The target is ribonuclease P protein subunit p14 from Pelobates fuscus: MREQSNVPEPSSYERVVMKNFSEYHYMKIQLVFQEERIQLNAAQFKLLIVTALKTLHGEVGASFPLDLLKYDEKTLCAILRISSSGLVKLWTALTLLGQYQSRECAVRVIQTSPFLLALAGNSRELDLG

The starting design is a 63-residue minibinder: DSISKFRMEIIKENLRQIENEEIRKEIAKEVIYYFEREGLTEYLDELLEEYPELADDDDDDDN

A model of the two together, with the target as the first chain:
């Protein structure tokens, strides 16, 4: 009587292959201001990020596909999707972003994952402990 | 050309929380390159205090 099924495959080999071919990464971020914050709508928020990429990396930085998947105007928190080839450049630009409309600000990168569901599941793990 | 304490702490926090070591190294090298290009050497020293392994690149001077 067999109790465990042997699934020989995919655990190690498939993980390595899938890791190497992830097309997109997802980032959860928050814009924070040193003093009083400025309200930004979604278009302004995305423009800020695209501008930071372009300022730091030139037209190469502006060429990566970047999507604003979720944005909360009250908290200035967002979820972005970027092509995996642009991830390092986006992360660097967000880390070095320091000003909006002459007000000092910065971007916290809260979490990054090749899987969107990993970002959505974080809140459950914290509260149900 | 200066970086406020507010921004410098978030820069360090962003690097510290990167879980993938290869990505963290790549981003930290880009940040270090930016600091060098902009002449922000005192802030570079502050980063290297947190990440001393990034300071020891090389001595590639040999040969």
């Amino acid at each position: 009587m067999r109790e465990q099924s042997n699934v020989p495959e995919p655990s190690s080999y498939e993980r390595v292959v899938m890791k190497n071919f992830s097309e997109y990464h997802y980032m959860k971020i928050q814009l924070v201001f040193q003093e009083e914050r400025i309200q930004l709508n979604a278009a302004q928020f995305k423009l800020l990020i695209v501008t930071a990429l372009k300022t730091l990396h030139g037209e190469v930085g502006a060429s990566f596909p970047l999507d604003l998947l979720k944005y909360d105007e009250k908290t200035l928190c967002a979820i972005l999707r970027i092509s995996s080839s642009g991830l390092v450049k986006l992360w660097t630009a967000l880390t070095l972003l320091g000003q909006y409309q002459s007000r000092e600000c910065a971007v916290r990168v809260i979490q990054t994952s090749p899987f969107l569901l990993a970002l959505a599941g974080n809140s459950r793990e914290l509260d149900l402990g | 050309d200066s970086i406020s304490k507010f921004r410098m702490e978030i820069i360090k926090e962003n690097l510290r929380q990167i879980e993938n070591e290869e990505i963290r190294k790549e981003i930290a090298k880009e940040v270090i390159y930016y600091f060098e290009r902009e002449g922000l050497t005192e802030y570079l020293d502050e980063l290297l205090e947190e990440y001393p392994e990034l300071a020891d690149d090389d001595d590639d001077d040999d040969n």

The site spans a helical face of the target, including Val88, Trp91, Thr92, Thr95 and Leu96, and neighboring strands and loops, including Val32 to Gln34 and Glu104 to Val109. The binder's first helix follows the strand edge, and its second lies across the helical face. All structures and outcomes here are computed predictions, untested by experiment. Each mutant is built on the running best, compared with it, and kept only if it improves on it.

## Mutant 1: E13K/I18L

Binder Glu13 forms a salt bridge with target Arg108, and loop residue Ile18 rests on target Trp91. The mutant underperforms in silico. Leu18 still meets Trp91, but binder Ile23 loses it, and Lys13 has no steady partner. Charge repulsion from Arg108 or altered packing at Trp91 could be responsible.

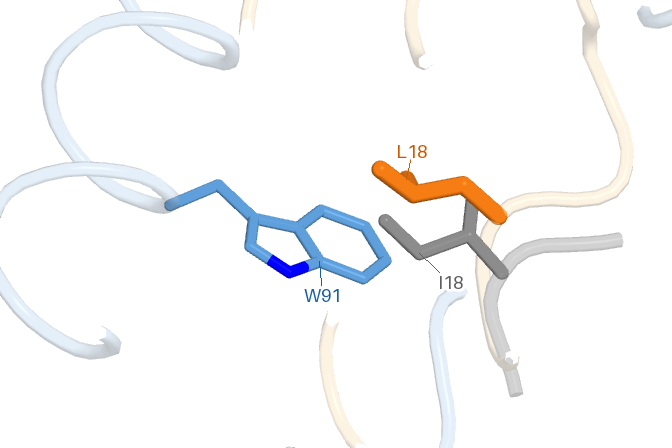
I18L beside target Trp91, with the old side chain in gray, the new one in orange and the target in blue. Here and below, any dashes link polar atoms that lie close in one sampled model; the text goes by what most predictions agree on, which may be fewer bonds.

## Mutant 2: Q17A/I18V/E22R

Binder Gln17 hydrogen-bonds to the backbone of target Val109, Ile18 touches target Trp91, and Glu22 has no steady contact. Predicted binding is about unchanged. Ala17 gives up the bond and binder Ile23 leaves Trp91, though Val18 stays on it and Arg22 remains free. New links may compensate: a backbone hydrogen bond from binder Asn14 to Trp91, and a salt bridge from binder Glu30 to target Lys89.

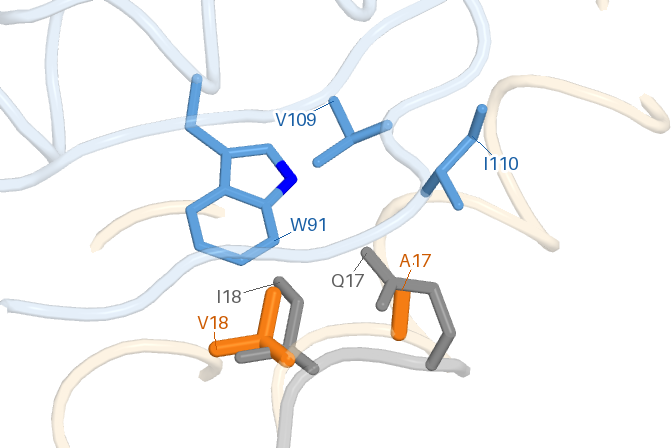
Q17A and I18V with target Trp91, Val109 and Ile110.

## Mutant 3: F6V/V31H/Y34M

Binder Phe6 nestles among target Val32 to Gln34 and Glu104 to Ala106. On the second helix, Val31 touches target Leu96, and Tyr34 touches Leu56 and Leu96. This mutant is expected to be a much weaker binder. Val6 makes no steady contact, His31 shifts to target Thr92 and Thr95, and Met34 keeps the old partners. Removing the large ring at position 6 is the likeliest cost, though it is not isolated.

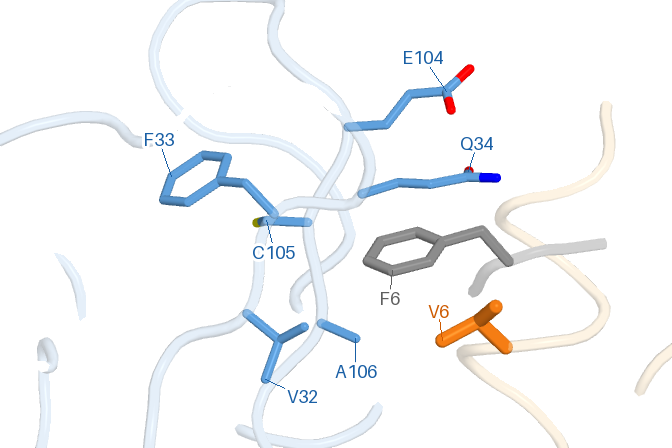
F6V with target Val32, Phe33, Gln34 and Glu104 to Ala106.

## Mutant 4: E22R/I27V/K29F

On the binder's second helix, Ile27 lies against target Val88, Trp91 and Thr92, while Glu22 and Lys29 have no steady partners. The mutant outperforms in silico and becomes the running best. Val27 keeps Val88 and Trp91, and neither Arg22 nor Phe29 engages the target. The contacts do not explain the gain, and no single change can be credited.

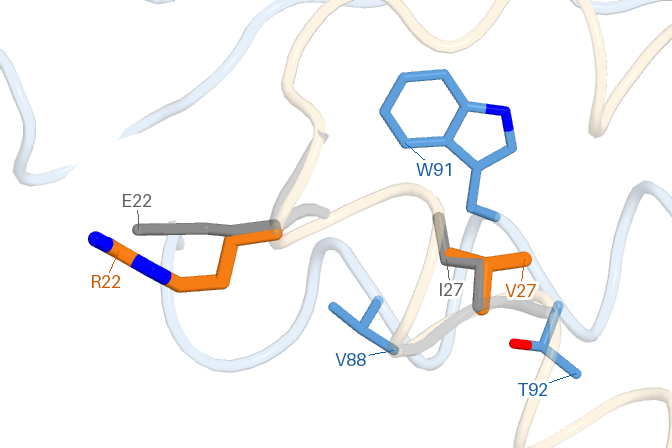
I27V and E22R with target Val88, Trp91 and Thr92.

## Mutant 5: E46A/D60R

Binder Glu46 and Asp60, in the third and fourth helices, make no steady target contact. A weaker binder is expected. Their replacements also stay off the target, and binder Phe35 gains packing on target Leu96, so the contacts leave the decline unexplained.

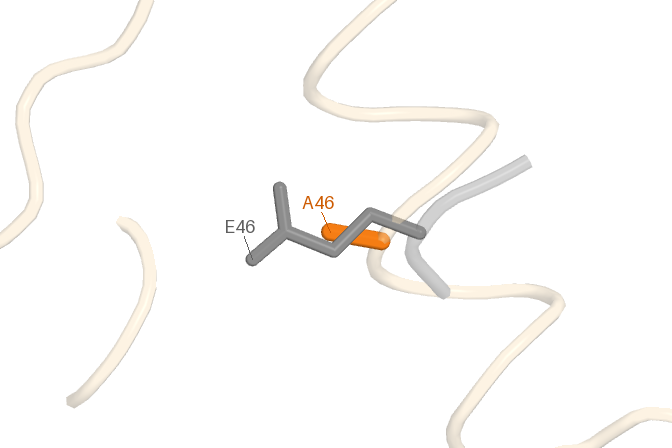
E46A, with no target residue close enough to be drawn.

## Mutant 6: I18V/E19K

In the binder's loop, Ile18 touches target Trp91 and Glu19 has no steady partner. The mutant performs about equally in silico and is not kept. Val18 holds on to Trp91 and Lys19 stays free, while binder Asn14 adds a backbone hydrogen bond to Trp91 and packing on target Arg108. A smaller branched side chain seems tolerable at position 18 here.

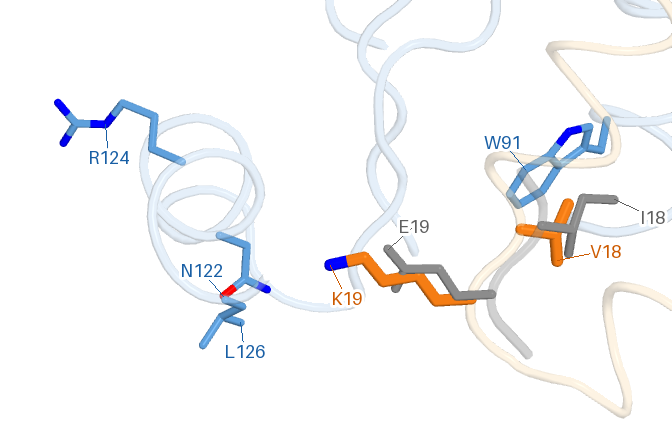
I18V and E19K with target Trp91, Asn122, Arg124 and Leu126.

## Mutant 7: E13Q/N14F/R37I

Binder Glu13 pairs with target Arg108, and Arg37 grazes target Leu56. Binder Asn14 hydrogen-bonds to target Thr95 and the backbone of Val107 and Val109. The mutant underperforms badly in silico, and its placement on the target is too uncertain to read contacts from. N14F is the main suspect, since a bulky ring cannot replace an amide's hydrogen bonds to a strand edge.

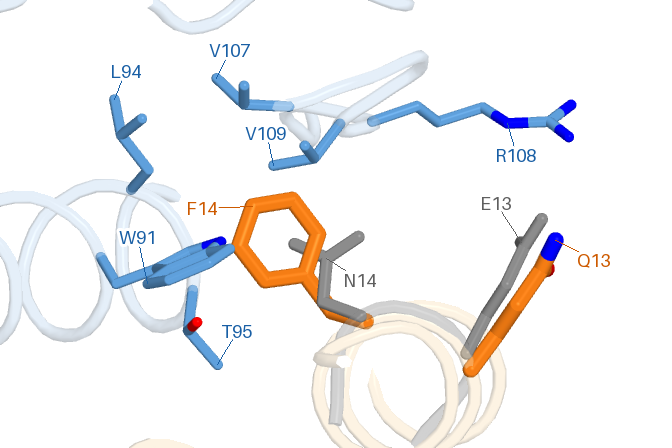
N14F and E13Q with target Trp91, Thr95 and Val107 to Val109.

## Mutant 8: E13Q/E30R

Binder Glu13 forms a salt bridge with target Arg108, while Glu30 forms one with target Lys89 and leans on Thr92. This pair is expected to make a stronger binder and becomes the running best. Gln13 only brushes Arg108, and Arg30 lies along Val88 and Thr92. The salt bridges appear dispensable, and arginine's long stem may cover the helical face better, though neither change is tested alone. E13Q now looks an unlikely cause of the drop in mutant 7.

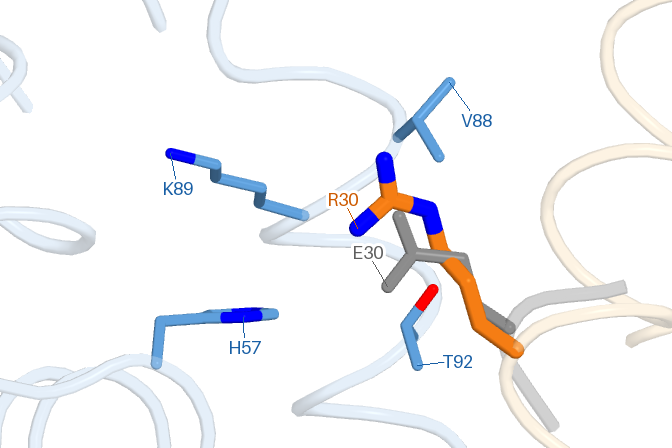
E30R with target His57, Val88, Lys89 and Thr92.

## Mutant 9: R7Y/I18V

Binder Arg7 hydrogen-bonds to the backbone of target Leu96 and lies against Gly98 and Glu104, while Ile18 touches target Trp91. The result underperforms in silico. Tyr7 keeps the backbone bond but loses Glu104. Val18 stays on Trp91, but binder Ile23 leaves it. Losing a positive charge near acidic Glu104 may matter, as may the thinner cover on Trp91.

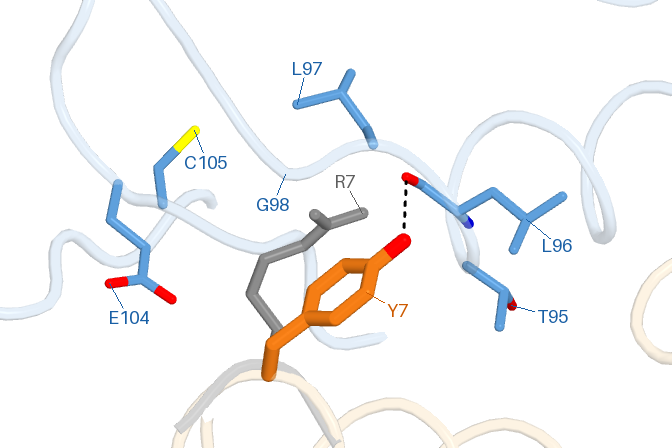
R7Y with target Thr95 to Gly98, Glu104 and Cys105.

## Mutant 10: S4A/R7Y/F35L

Binder Ser4 hydrogen-bonds to target Glu104, Arg7 spans target Leu96, Gly98 and Glu104, and Phe35 skims Leu96. The mutant is expected to be a far weaker binder. Ala4 loses its bond, and binder Phe6 slips off Glu104. Tyr7 now bonds to Glu104 and the Gly98 backbone, and Leu35 settles on Leu96. These new contacts apparently cannot replace the original arrangement around Glu104.

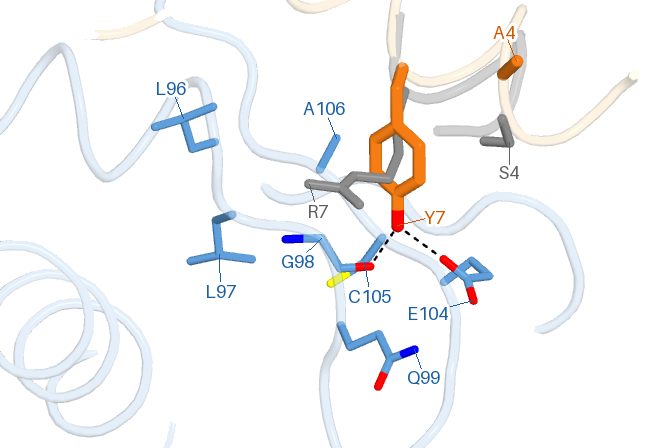
R7Y and S4A with target Leu96 to Gln99 and Glu104 to Ala106.

## Mutant 11: Q17A/I18V

Binder Gln17 bonds to the backbone of target Val109, and Ile18 sits on target Trp91. The mutant underperforms in silico. Ala17 loses the bond and binder Ile23 loses Trp91, although Val18 stays and binder Asn14 gains a backbone bond there. Both changes were tolerated in mutant 2, so their cost seems to depend on context. The Glu30 salt bridge that may have compensated there is no longer possible.

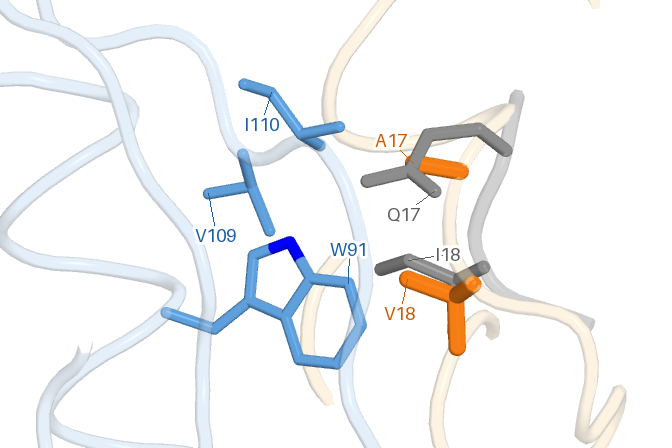
Q17A and I18V beside target Trp91, Val109 and Ile110.

## Mutant 12: I3A/E19K/R30L

Binder Ile3 and Glu19 have no steady partners, and Arg30 covers target Val88 and Thr92. This combination is expected to be a weaker binder. Leu30 reaches only Thr92, and Lys19 stays free. Ala3 grazes target Glu104, while binder Ser4, Phe6 and Arg7 all lose it. Either the shorter reach at position 30 or the disturbed N-terminus could account for the result.

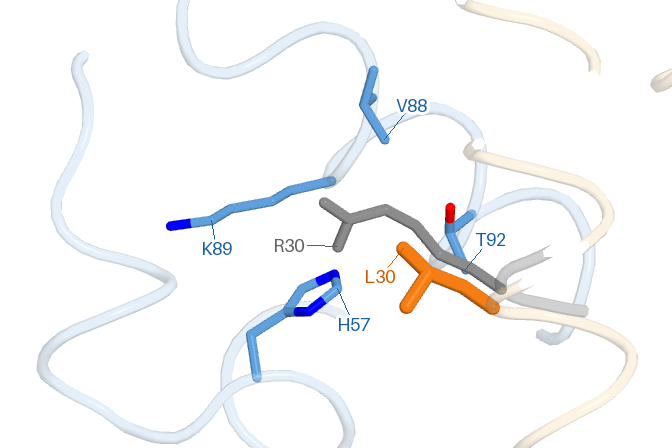
R30L with target His57, Val88, Lys89 and Thr92.

## Mutant 13: I3A/L15V/Q17A

Binder Ile3 and Leu15 make no steady target contact, while Gln17 bonds to the backbone of target Val109. In silico, the mutant underperforms. Ala3 skims target Gln34 and Glu104, Val15 stays off the target, and binder Asn14 gains a backbone bond to target Trp91. The lost Gln17 bond may contribute, though mutant 2 shows that it can sometimes be spared.

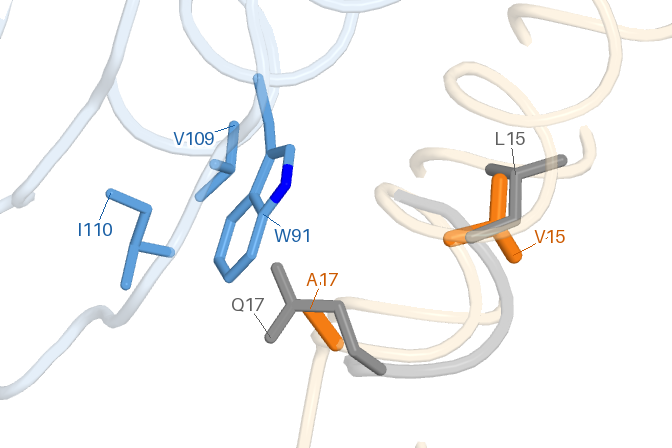
Q17A and L15V with target Trp91, Val109 and Ile110.

## Mutant 14: R16E/I23E/R30L

Binder Arg16 has no steady partner, Ile23 rests on target Trp91, and Arg30 lies across target Val88 and Thr92. The mutant underperforms by a wide margin in silico. Glu16 stays free, Glu23 leaves Trp91 and just brushes target Leu87 and Val88, and Leu30 keeps only Thr92. A carboxylate probably suits this nonpolar patch poorly, perhaps adding to a cost from R30L.

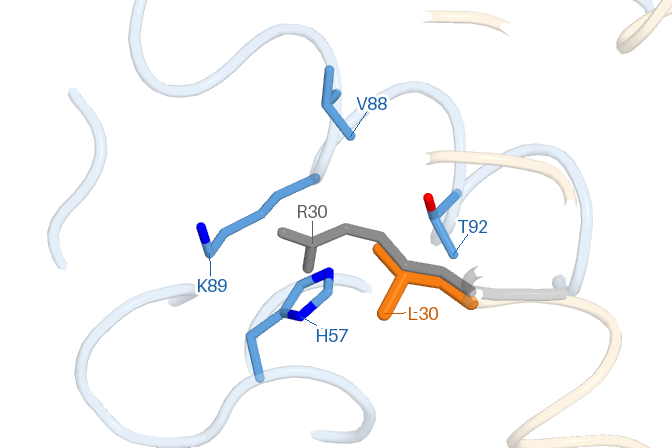
R30L beside target His57, Val88, Lys89 and Thr92.

## Mutant 15: R7V/E26Y

Binder Arg7 bonds to the backbone of target Leu96 and touches Gly98 and Glu104, while Glu26 leans on target Val88. A much weaker binder is expected. Val7 retains only Glu104, which binder Phe6 loses. Tyr26 stays on Val88, but binder Arg30 comes off it. Valine lacks arginine's reach and charge, and the tyrosine ring may crowd Arg30.

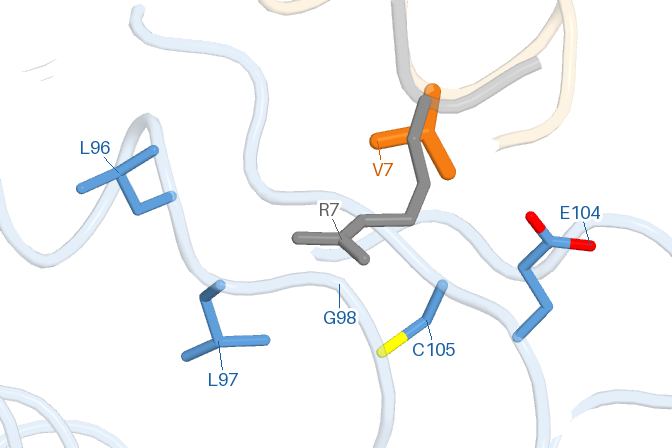
R7V with target Leu96 to Gly98, Glu104 and Cys105.

## Mutant 16: S4A/R30L/F35L

Binder Ser4 bonds to target Glu104, Arg30 covers target Val88 and Thr92, and Phe35 grazes target Leu96. This mutant heavily underperforms in silico. Leu35 packs against Leu96, but Leu30 loses Val88. Ala4 and binder Phe6 and Arg7 all lack contact with Glu104, as binder Ser2 and Ile3 move onto target Gln34. Serine's hydroxyl may hold the N-terminus in place, although both mutants with S4A also carry F35L.

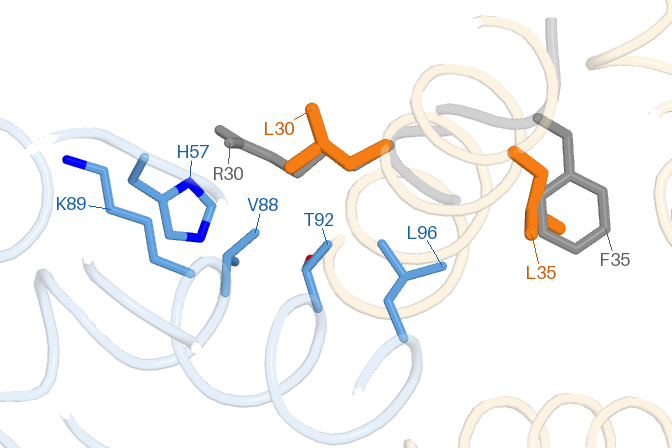
R30L and F35L with target Val88, Lys89, Thr92 and Leu96.

## Mutant 17: I3A/I32L

Neither binder Ile3 nor binder Ile32 steadily touches the target. The mutant is expected to be a weaker binder. Ala3 now meets target Glu104, Leu32 stays off the interface, and binder Glu26 loses target Val88. The contacts offer no clear cause, and a small shift in the binder's own packing is possible.

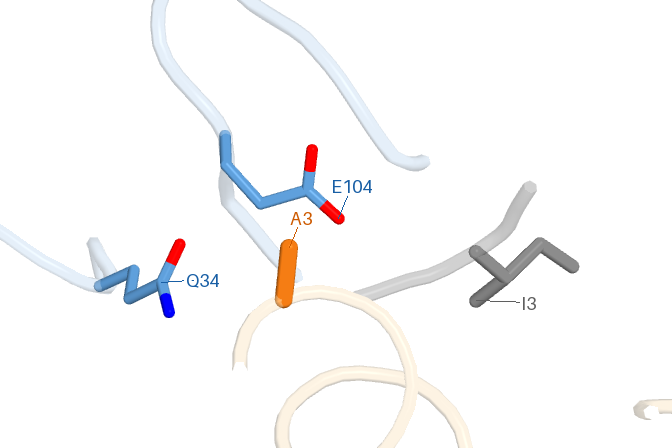
I3A with target Gln34 and Glu104, the old binder laid onto the new pose.

## Mutant 18: R7L/R30A/Y34F

Binder Arg7 engages target Leu96, Gly98 and Glu104, Arg30 covers target Val88 and Thr92, and Tyr34 touches target Leu56 and Leu96. The mutant underperforms in silico. Leu7 keeps only Gly98, Ala30 keeps only Thr92, and binder Phe6 loses target Phe33. Phe34 preserves the tyrosine's contacts, so the two lost arginines are the more plausible cause.

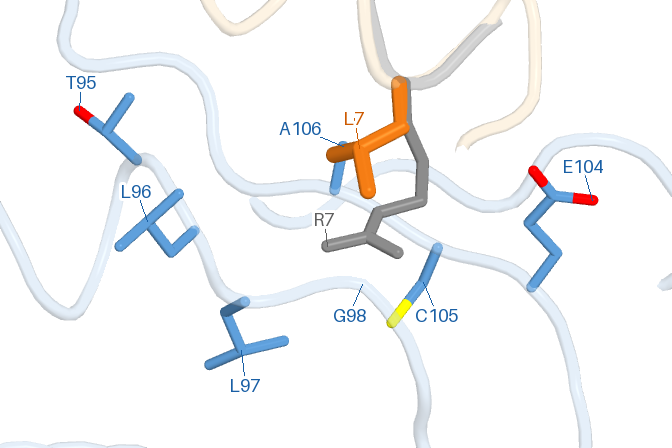
R7L with target Thr95 to Gly98 and Glu104 to Ala106.

## The overall best

The overall best is mutant 8, which carries E13Q/E22R/I27V/K29F/E30R. It outperforms the starting design in silico, and its interface is predicted with confidence.

Final sequence: DSISKFRMEIIKQNLRQIENERIRKEVAFRVIYYFEREGLTEYLDELLEEYPELADDDDDDDN

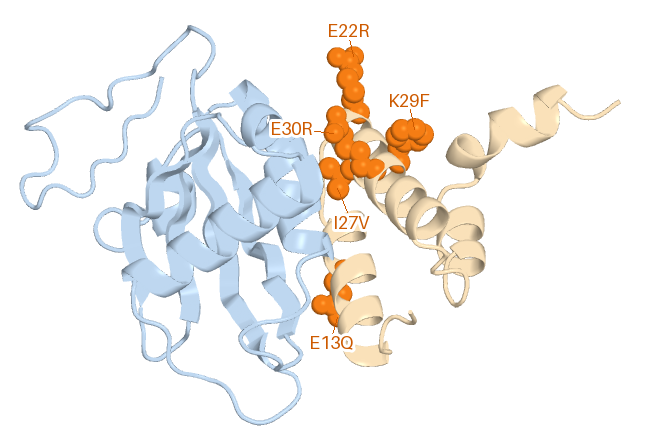
The whole final complex, with the target in pale blue, the binder in pale orange and the side chains that differ from the start as orange spheres.

## What this target wants

Because changes always came in groups, each preference is an inference. Along the target's strands and loops, the predictions favor a large aromatic at binder position 6, a hydroxyl at 4 for target Glu104, and arginine at 7 to reach the Leu96 backbone beside Glu104. They favor Asn14 for hydrogen bonds to target Thr95 and the backbone of Val107 and Val109, with Gln17 as a less essential partner for Val109. Position 13 can be neutral.

On the helical face, the predictions favor branched nonpolar side chains at binder positions 18, 23 and 27 around target Trp91, and a long arginine at 30 across target Val88 and Thr92. Binder Val31 and Tyr34 complete the nonpolar cover on target Leu96.

The predictions disfavor a small residue at binder position 6, alanine at 4, a ring at 14, lysine at 13, an acid at 23, and replacing Arg7 or shortening Arg30. Changes away from the interface also accompany predicted losses, so those positions should not be assumed free to vary.